The starting design is a 117-residue nanobody that sits against helices of the carrier domain of easA, a nonribosomal peptide synthetase from Emericella nidulans. All three CDR loops make contact, and part of the framework rests on the target's tail. Every structure and every change in binding described here is a prediction, not a measurement.

Target: TNNEVVEKDIREICAEVLRRPVGKIKLDKSFIAQGGDSLLAIKLMARCGEAGYTITINDMLQATSIRELCQSVKLAE

Starting nanobody: QVQLQESGGGLVQPGGSLRLSCAASGSTSSIRRMGWYRQAPGKQRELVAAINDDGGALYADSVKGRFTISRDNAKNTVYLQMNSLKPEDTAVYYCTARLFLRAPQYWGQGTQVTVSS

Structure prediction before any mutation:
């Protein structure tokens, strides 16, 4: 499904941004709860955009989990 | 450097079917994602469908259940089976490819699909 593909891709990008193995990124936790901050959130947004996923800063700060964040992603360009 | 060549576009009646193909050539050993975008007159370009090298596929809501994307990794070729076509599917369809997830996309020249009674 779209959700499965988006979650897998964004989990990989989160792992890059947080400098962790992809297996250590929990979908049921927020980006912030896993070591993210507002600067890393800007980096995450930019890198997701490069992969064709549009996420706003508000969505990233409000999401309670990576899974929830992925539900707000728009498939850009 | 990747070159993309689309084929399969044309004129079809509403309810009909078309199959688009796009072959990638050039300096590549593998392609992470291939896909299709379309642009109708007066509208912004939009994603139609994309497929990763592991077979995971993405679809726009407007085409789910009617269009199927598939790929042949050995041939670096992506296909779009378009069924139950509607006049609103009329657009130029562009093939795309990314060598890795965050790479810039390569674009084909586009192929016209016209759905008209």
């Amino acid at each position: 499904t779209n959700n499965e593909v988006v979650e897998k891709d964004i989990r990989e990008i989160c792992a890059e941004v947080l400098r962790r193995p992809v297996g250590k990124i929990k979908l049921d936790k927020s980006f912030i709860a896993q070591g993210g901050d507002s600067l890393l959130a800007i980096k995450l947004m930019a890198r997701c955009g490069e992969a064709g996923y549009t996420i706003t800063i508000n969505d990233m700060l409000q999401a309670t989990s990576i899974r929830e964040l992925c539900q707000s992603v728009k498939l850009a360009e | 450097q990747v070159q993309l060549q689309e084929s399969g576009g044309g004129l079809v009646q509403p309810g009909g079917s078309l199959r688009l193909s796009c072959a990638a050539s050039g300096s590549t050993s593998s392609i992470r994602r291939m896909g299709w975008y379309r642009q109708a007159p007066g509208k912004q370009r939009e994603l139609v469908a994309a497929i990763n090298d592991d077979g995971g596929a993405l679809y726009a809501d407007s085409v789910k259940g009617r269009f199927t994307i598939s790929r042949d990794n050995a041939k670096n070729t992506v296909y779009l089976q378009m069924n139950s076509l509607k006049p609103e599917d009329t657009a130029v369809y562009y093939c795309t490819a990314r060598l890795f997830l965050r790479a810039p996309q390569y674009w084909g020249q586009g192929t016209q699909v016209t759905v008209s009674s």

Residues are numbered sequentially along each chain, not by an antibody scheme. In CDR1, Arg32 and Arg33 form salt bridges with the target's Asp9, and Arg32 also reaches Glu12. In CDR2, Asp54 pairs with the target's Lys8, and Leu58 lies on Asn2 and Val5. CDR3 spans the target's Ile13, Glu16, Arg47, Glu50 and Ala51. Each step edits the best design so far, called the parent.

## Step 1: Leu101Ser and Arg102Tyr

In CDR3, Leu101 packs against the target's Asp9, Ile13 and Ala51. Arg102 forms salt bridges with Glu16 and Glu50, though it sits near the like-charged Arg47. Gain, loss or no change from Leu101Ser with Arg102Tyr?

A large predicted loss. Ser101 hydrogen-bonds to the target's Glu12 and Tyr102 to Glu16, which probably fails to repay the lost packing and charge pairing in this pose.

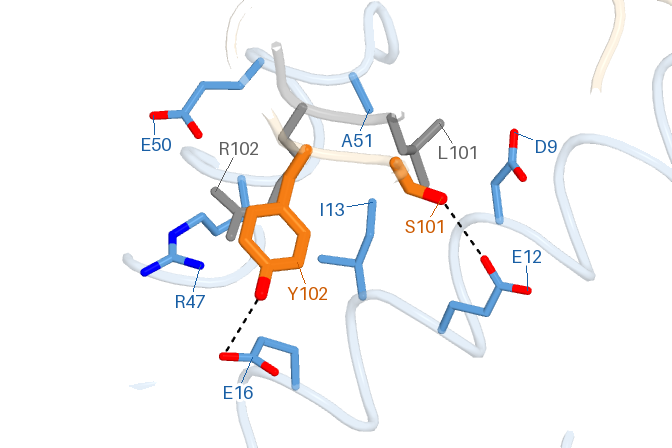
Leu101Ser and Arg102Tyr near the target's Glu12, Ile13, Glu16 and Arg47, with old side chains gray, new ones orange and target residues blue. The close-ups each come from a single predicted structure, whose polar contacts are dashed; the text counts only contacts that most of the models share.

## Step 2: Asn52Arg and Arg98Leu

Asn52 in CDR2 only grazes the target's Val5 and Asp9, while Arg98 in CDR3 touches Ala51 and hydrogen-bonds to the Glu50 backbone. With Asn52Arg and Arg98Leu, does the nanobody bind more tightly or more loosely?

More tightly, by prediction, and this becomes the parent. Arg52 lies along the target's Val5 and Lys8 and forms salt bridges with Asp9 and Glu12, while Leu98 keeps the Ala51 contact. The pose shifts, bringing Leu58 onto the target's Leu75. A long, positive side chain suits that acidic patch, though the two edits cannot be credited separately.

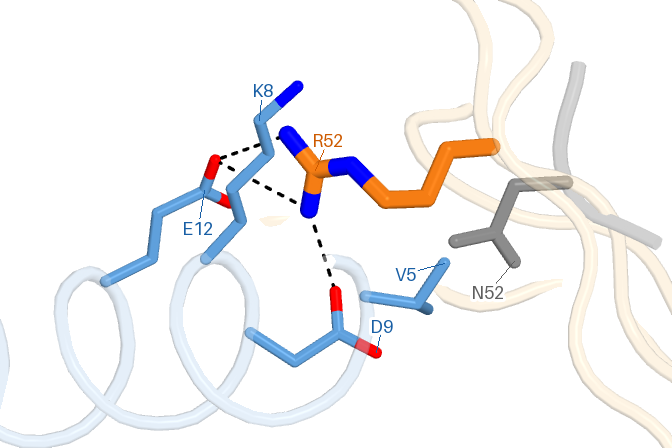
Asn52Arg with the target's Val5, Lys8, Asp9 and Glu12.

## Step 3: Arg32Tyr and Ala57Trp

Arg32 now pairs with the target's Glu12, and Ala57 in CDR2 brushes Thr1, Asn2 and Val5. Is binding stronger or weaker after Arg32Tyr and Ala57Trp?

Weaker, in the model. Tyr32 hydrogen-bonds to the target's Asp9 and Trp57 rests on Thr1, but the salt bridges from Arg32 and Arg52 to Glu12 and from Arg33 to Asp9 disappear. That thinner charge network is a likely cause.

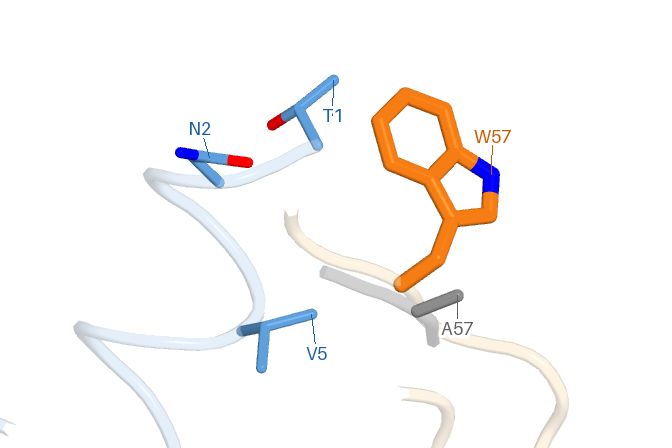
Ala57Trp with the target's Thr1, Asn2 and Val5.

## Step 4: Gly56Tyr, Ala57Ser and Leu98Val

Gly56 and Ala57 skim the target near Val5, and Leu98 packs on Ala51. Is a variant with Gly56Tyr, Ala57Ser and Leu98Val worth synthesizing for tighter binding?

No, it is predicted to be far worse, with no reliable binding arrangement. Replacing glycine with a large ring might strain or crowd CDR2, but any of the three edits could contribute.

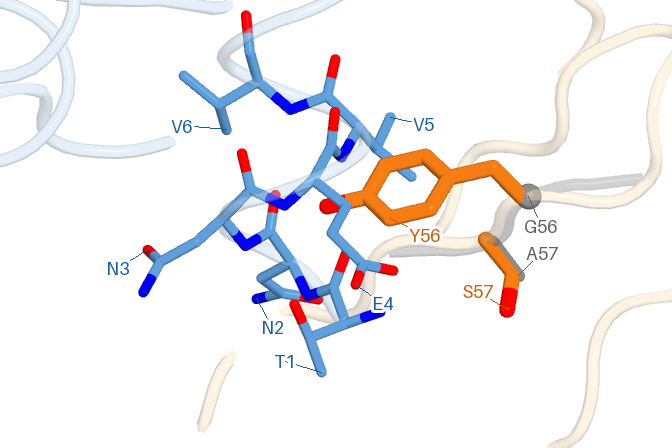
Gly56Tyr and Ala57Ser laid onto the parent's pose, beside target residues Thr1 to Val6.

## Step 5: Leu58His and Pro104Tyr

Leu58 nestles among the target's Asn2, Val5, Tyr53 and Leu75, while Pro104 in CDR3 hardly reaches Glu50. Are Leu58His and Pro104Tyr likely to harm binding?

Yes, the predicted harm is large, and no dependable pose emerges. Polar histidine may be a poor match for that mostly hydrophobic patch, although losing the proline could also disturb CDR3.

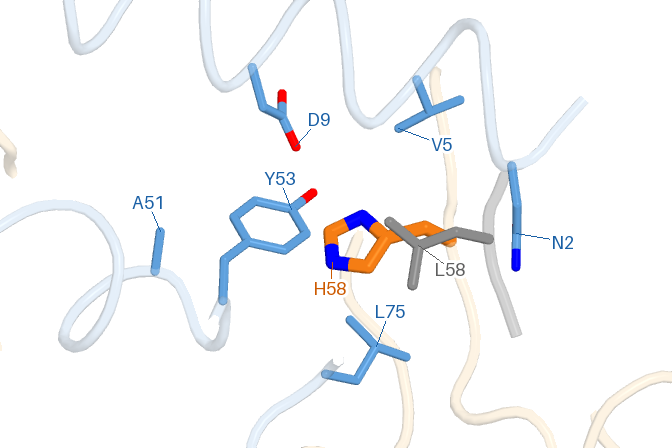
Leu58His with the target's Asn2, Val5, Tyr53 and Leu75.

## Step 6: Arg33Leu, Leu58Arg and Leu98Phe

Arg33 forms a salt bridge with the target's Asp9 and hydrogen-bonds to Tyr53 and the Ala51 backbone. Leu58 covers the patch around Val5, and Leu98 touches Ala51. What do Arg33Leu, Leu58Arg and Leu98Phe add up to?

Much reduced binding is predicted, and the nanobody cannot be placed with confidence. Removing a charge from a polar site while adding one at a greasy site plausibly hurts twice.

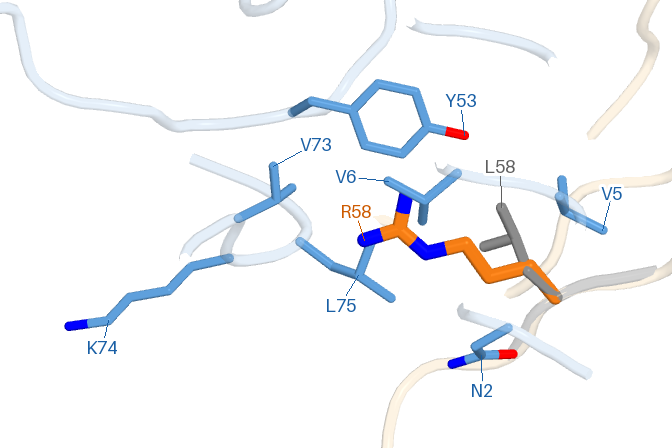
Leu58Arg laid onto the parent's pose, near the target's Val5, Tyr53 and Leu75.

## Step 7: Tyr59His

Tyr59 in CDR2 hydrogen-bonds through its backbone to the target's Asn2. Gain, loss or no change from Tyr59His?

Essentially no predicted change, so the parent stays. His59 makes the same bond, as expected for a contact that does not use the side chain.

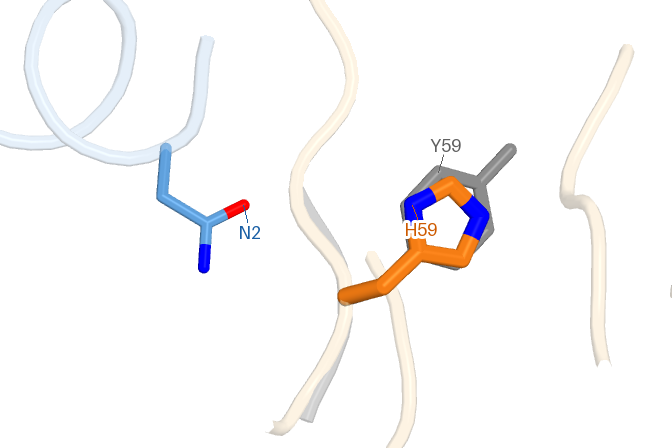
Tyr59His with the target's Asn2.

## Step 8: Arg102Tyr

In the current pose, Arg102 has no salt bridges and only brushes the target's Arg47. Does Arg102Tyr alone make binding tighter or looser?

Tighter, the prediction says, and the edit is carried forward. Tyr102 packs against the target's Glu16 and makes a backbone hydrogen bond with Arg47, while neighbouring Leu101 settles onto Asp9 and Glu12. The ring probably helps seat the loop. Unlike in step 1, Leu101 stays and there is no charge pairing to give up.

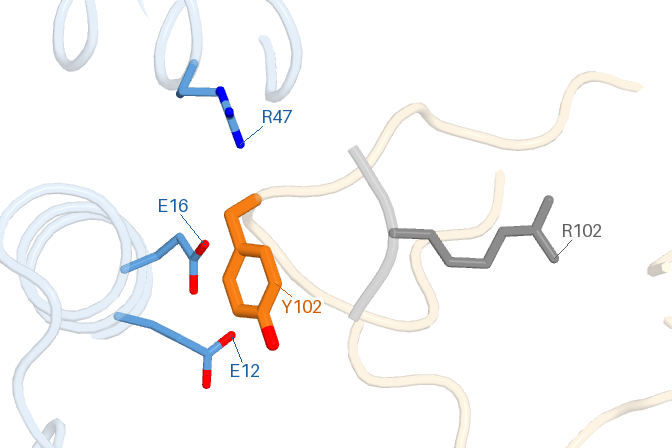
Arg102Tyr near the target's Glu12, Glu16 and Arg47, with the old binder laid onto the new pose.

## Step 9: Arg33Tyr

Arg33 still links the target's Asp9, Ala51 and Tyr53. Which word fits binding after Arg33Tyr, stronger or weaker?

Weaker by a wide predicted margin, with no trustworthy pose. This edit stands alone, so the loss belongs to position 33. Tyrosine can donate a hydrogen bond, but it lacks the charge and multiple donors that seem to let arginine tie these target residues together.

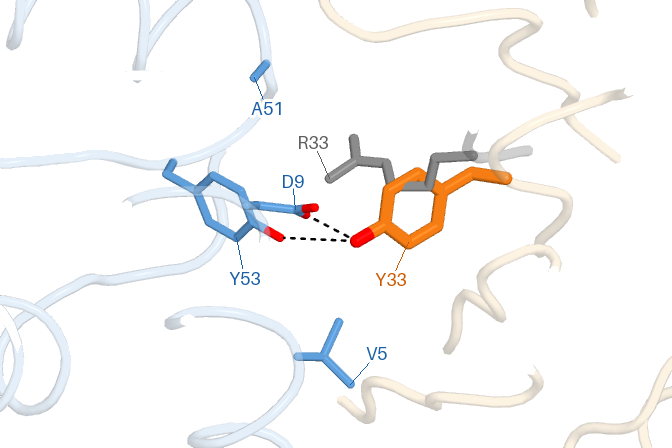
Arg33Tyr with the target's Val5, Asp9, Ala51 and Tyr53.

## Step 10: Leu101Val and Tyr102Arg

Leu101 lies on the target's Asp9, Glu12 and Ile13, and Tyr102 contacts Glu16 and Arg47. Would Leu101Val with Tyr102Arg be worth making for a tighter binder?

Probably not, since predicted binding is about the same, and the parent is kept. Val101 grazes the target's Glu16, and Arg102 makes a backbone hydrogen bond with it. Phe100 takes over the surface Leu101 had covered, which may offset the losses.

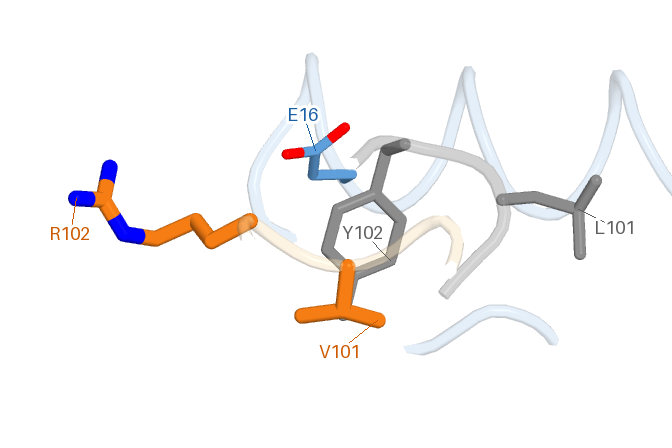
Leu101Val and Tyr102Arg near the target's Glu16, with the old binder laid onto the new pose.

## Step 11: Leu58Thr

Leu58 remains against the target's Asn2, Val5, Tyr53 and Leu75. Is Leu58Thr likely to be harmful?

Yes, severely so in the prediction, which yields no convincing pose. Threonine is shorter and more polar, and probably cannot cover the patch. This single edit suggests that losing Leu58 also mattered in steps 5 and 6.

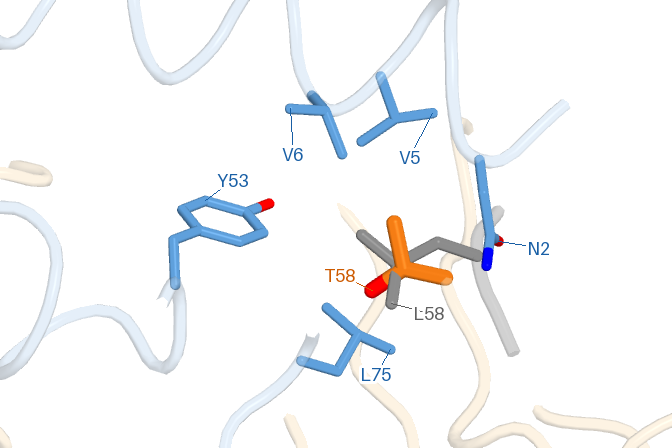
Leu58Thr with the target's Asn2, Val5, Tyr53 and Leu75.

## Step 12: Asp54Glu and Leu58Gln

Asp54 pairs with the target's Lys8, close to where Leu58 packs on Val5. How does binding respond to Asp54Glu and Leu58Gln?

It is predicted to fall sharply, and the pose is uncertain. Glutamine has the length threonine lacked but is still polar, hinting that position 58 needs a hydrophobic side chain. The effect of Glu54 cannot be separated out.

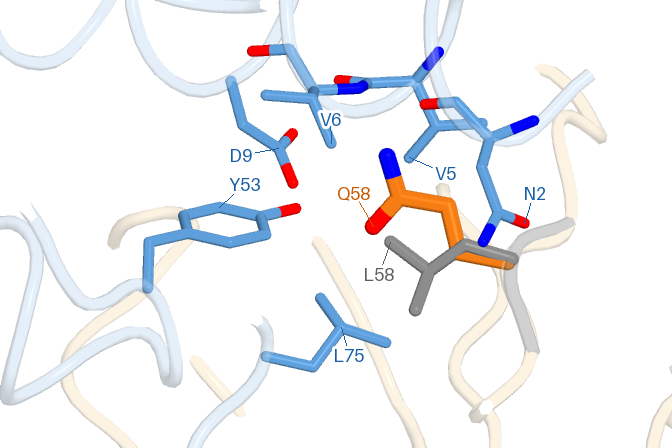
Leu58Gln laid onto the parent's pose, near the target's Val5, Tyr53 and Leu75.

## Step 13: Leu98Arg, Tyr102Arg and Pro104Gly

In this parent, Leu98 and Pro104 make no lasting contact, while Tyr102 meets the target's Glu16 and Arg47. Gain, loss or no change from Leu98Arg, Tyr102Arg and Pro104Gly?

No real change is predicted, and the edits are dropped. Arg98 packs on the target's Ile13 and Ala51, and the Gly104 backbone bonds to Glu50, but Arg102 only grazes Glu16. CDR3 seems to trade one set of contacts for a comparable one.

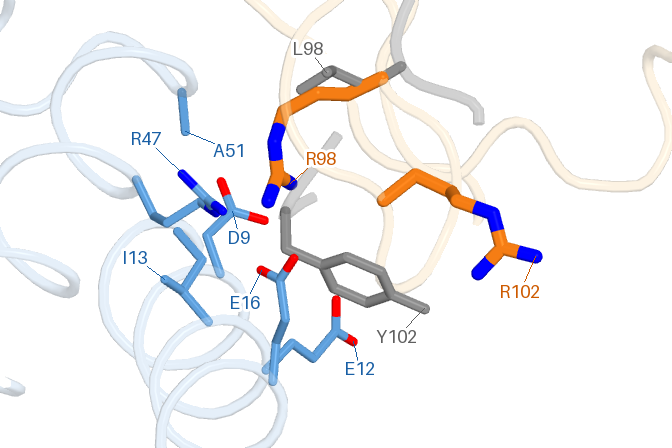
Leu98Arg and Tyr102Arg near the target's Ile13, Glu16, Arg47 and Ala51.

## Step 14: Leu101Ser, Ala103Asp and Pro104Leu

Leu101 covers the target's Asp9, Glu12 and Ile13, whereas Ala103 and Pro104 have no steady partners. Do Leu101Ser, Ala103Asp and Pro104Leu tighten or loosen binding?

They are predicted to tighten it, and all three enter the parent. Ser101 makes a backbone hydrogen bond with the target's Arg47, Asp103 packs against that arginine, and Leu104 brushes Glu50. Tyr102 leaves Glu16 for the leucine's former site, where it both packs and hydrogen-bonds to Asp9 and Glu12. The rearranged loop probably explains the gain. Ser101 with Tyr102 fared badly in step 1, so their value appears to depend on the surrounding residues.

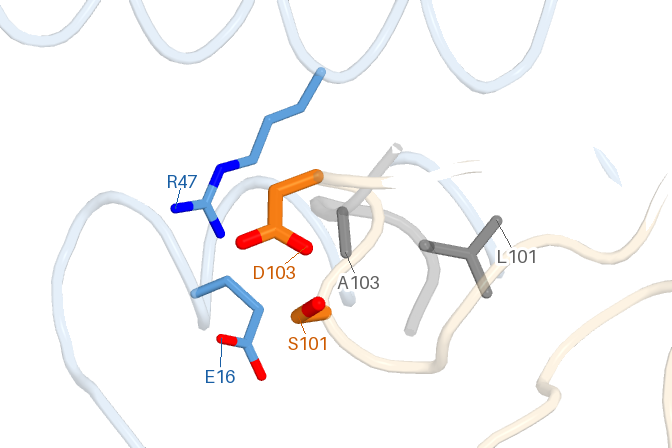
Leu101Ser and Ala103Asp near the target's Glu16 and Arg47, with the old binder laid onto the new pose.

## Step 15: Arg32Ser, Arg52His and Asp103Ala

Arg32 pairs with the target's Glu12, Arg52 with Asp9 and Glu12, and Asp103 rests on Arg47. Is binding stronger or weaker with Arg32Ser, Arg52His and Asp103Ala?

Far weaker, as modelled. Ser32 has no stable contact, His52 hydrogen-bonds to the target's Asp9, and Ala103 moves to Glu16, while Ser101 lets go of Arg47. Stripping positive charge from the acidic helix is a likely cause, though CDR3 shifts too.

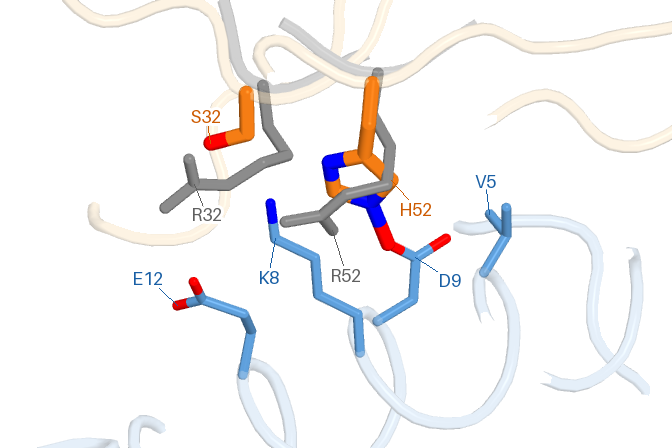
Arg52His and Arg32Ser with the target's Val5, Lys8, Asp9 and Glu12.

## Step 16: Tyr59Trp, Leu98Phe and Tyr102Phe

Tyr59 bonds to the target's Asn2, Leu98 now packs on Glu50 and Ala51, and Tyr102 sits on Asp9, Glu12 and Ile13. Is Tyr59Trp with Leu98Phe and Tyr102Phe worth synthesizing?

No, predicted binding is much worse. Trp59 and Phe98 keep their predecessors' contacts, and Asp103 even gains a salt bridge with the target's Arg47. Phe102 still packs but has no hydroxyl to offer Asp9 and Glu12. That may be the main cost, although backbone bonds to the target's Arg47 and Ala76 also vanish.

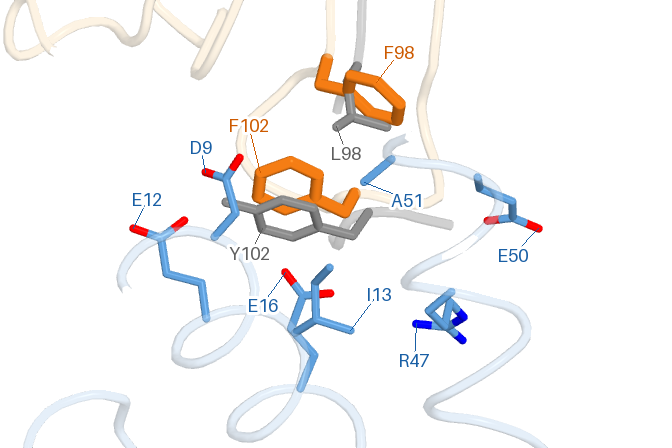
Tyr102Phe and Leu98Phe near the target's Asp9, Glu12, Ile13, Glu50 and Ala51.

## Step 17: Arg33Gln, Gly56Tyr and Tyr102Pro

Arg33 and Tyr102 both engage the target's Asp9, and Gly56 lies just off Val5. Are Arg33Gln, Gly56Tyr and Tyr102Pro likely to do harm?

Yes, a great deal by prediction, and no credible pose is found. Glutamine lacks arginine's charge and proline lacks tyrosine's ring and hydroxyl, so the hold on the target's Asp9 probably suffers. Tyr56 may add to the damage.

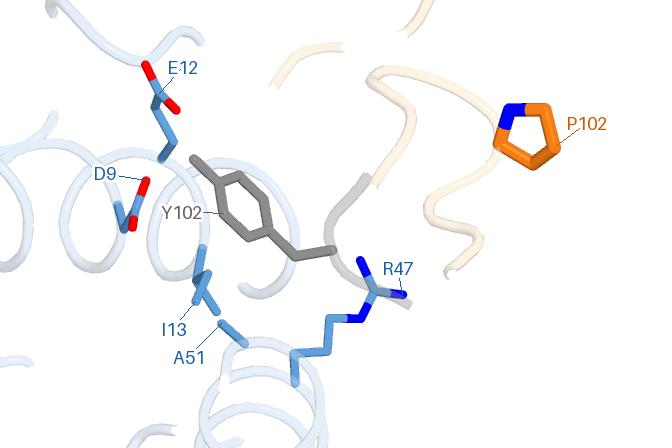
Tyr102Pro laid onto the parent's pose, near the target's Asp9, Glu12 and Ile13.

## Step 18: Tyr59Leu

Tyr59 still has its backbone bond to the target's Asn2. What is the consequence of Tyr59Leu?

Predicted binding is essentially unaltered, and the parent stands. Leu59 keeps the bond, suggesting that an aromatic ring is unnecessary here.

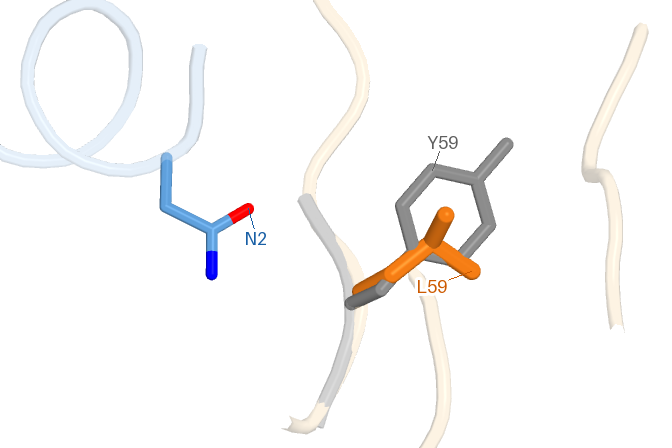
Tyr59Leu with the target's Asn2.

## Step 19: Tyr59Arg and Phe100Leu

Tyr59 meets the target at Asn2, and Phe100 in CDR3 only skims Glu16. Gain, loss or no change from Tyr59Arg with Phe100Leu?

About no change is predicted, so neither is kept. Arg59 preserves the backbone bond and Leu100 is just as peripheral as phenylalanine. Leu58 slips off the target's Leu75, with no evident cost.

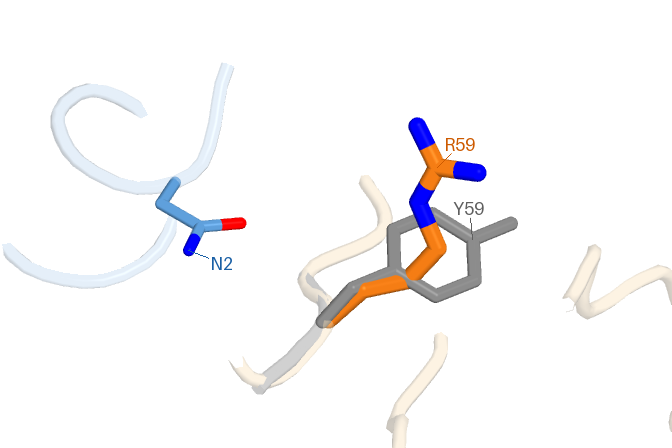
Tyr59Arg with the target's Asn2.

## The best design

The best design comes from step 14 and carries Asn52Arg, Arg98Leu, Leu101Ser, Arg102Tyr, Ala103Asp and Pro104Leu. It is predicted to bind far better than the start, with a confidently modelled interface.

Final nanobody: QVQLQESGGGLVQPGGSLRLSCAASGSTSSIRRMGWYRQAPGKQRELVAAIRDDGGALYADSVKGRFTISRDNAKNTVYLQMNSLKPEDTAVYYCTALLFSYDLQYWGQGTQVTVSS

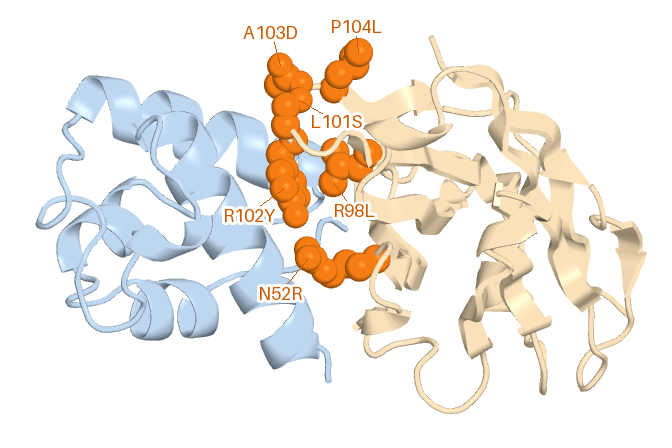
The whole final complex, with the target pale blue, the binder pale orange and side chains that differ from the start as orange spheres.

## What this target wants

The predictions favor positive charge facing the target's Asp9 and Glu12, supplied by the binder's Arg32, Arg33 and Arg52, with Asp54 opposite the target's Lys8. The evidence is clearest for Arg33, which also reaches the target's Ala51 and Tyr53. They equally favor hydrophobic Leu58 on the patch around the target's Val5, Tyr53 and Leu75.

In CDR3, the preferred arrangement has Tyr102 packing on the target's Ile13 and hydrogen-bonding to the neighbouring acids, Ser101 and Asp103 at Arg47, and Leu98 on Glu50 and Ala51. These choices appear to depend on one another. Binder position 59 works through its backbone and accepts varied side chains.

The predictions argue against removing the arginines that face the acidic helix, or placing a polar or charged residue at binder position 58. More tentatively, since these edits came only in combinations, they disfavor bulky rings at binder positions 56 and 57 and the loss of Tyr102's hydroxyl once it faces the target's Asp9 and Glu12.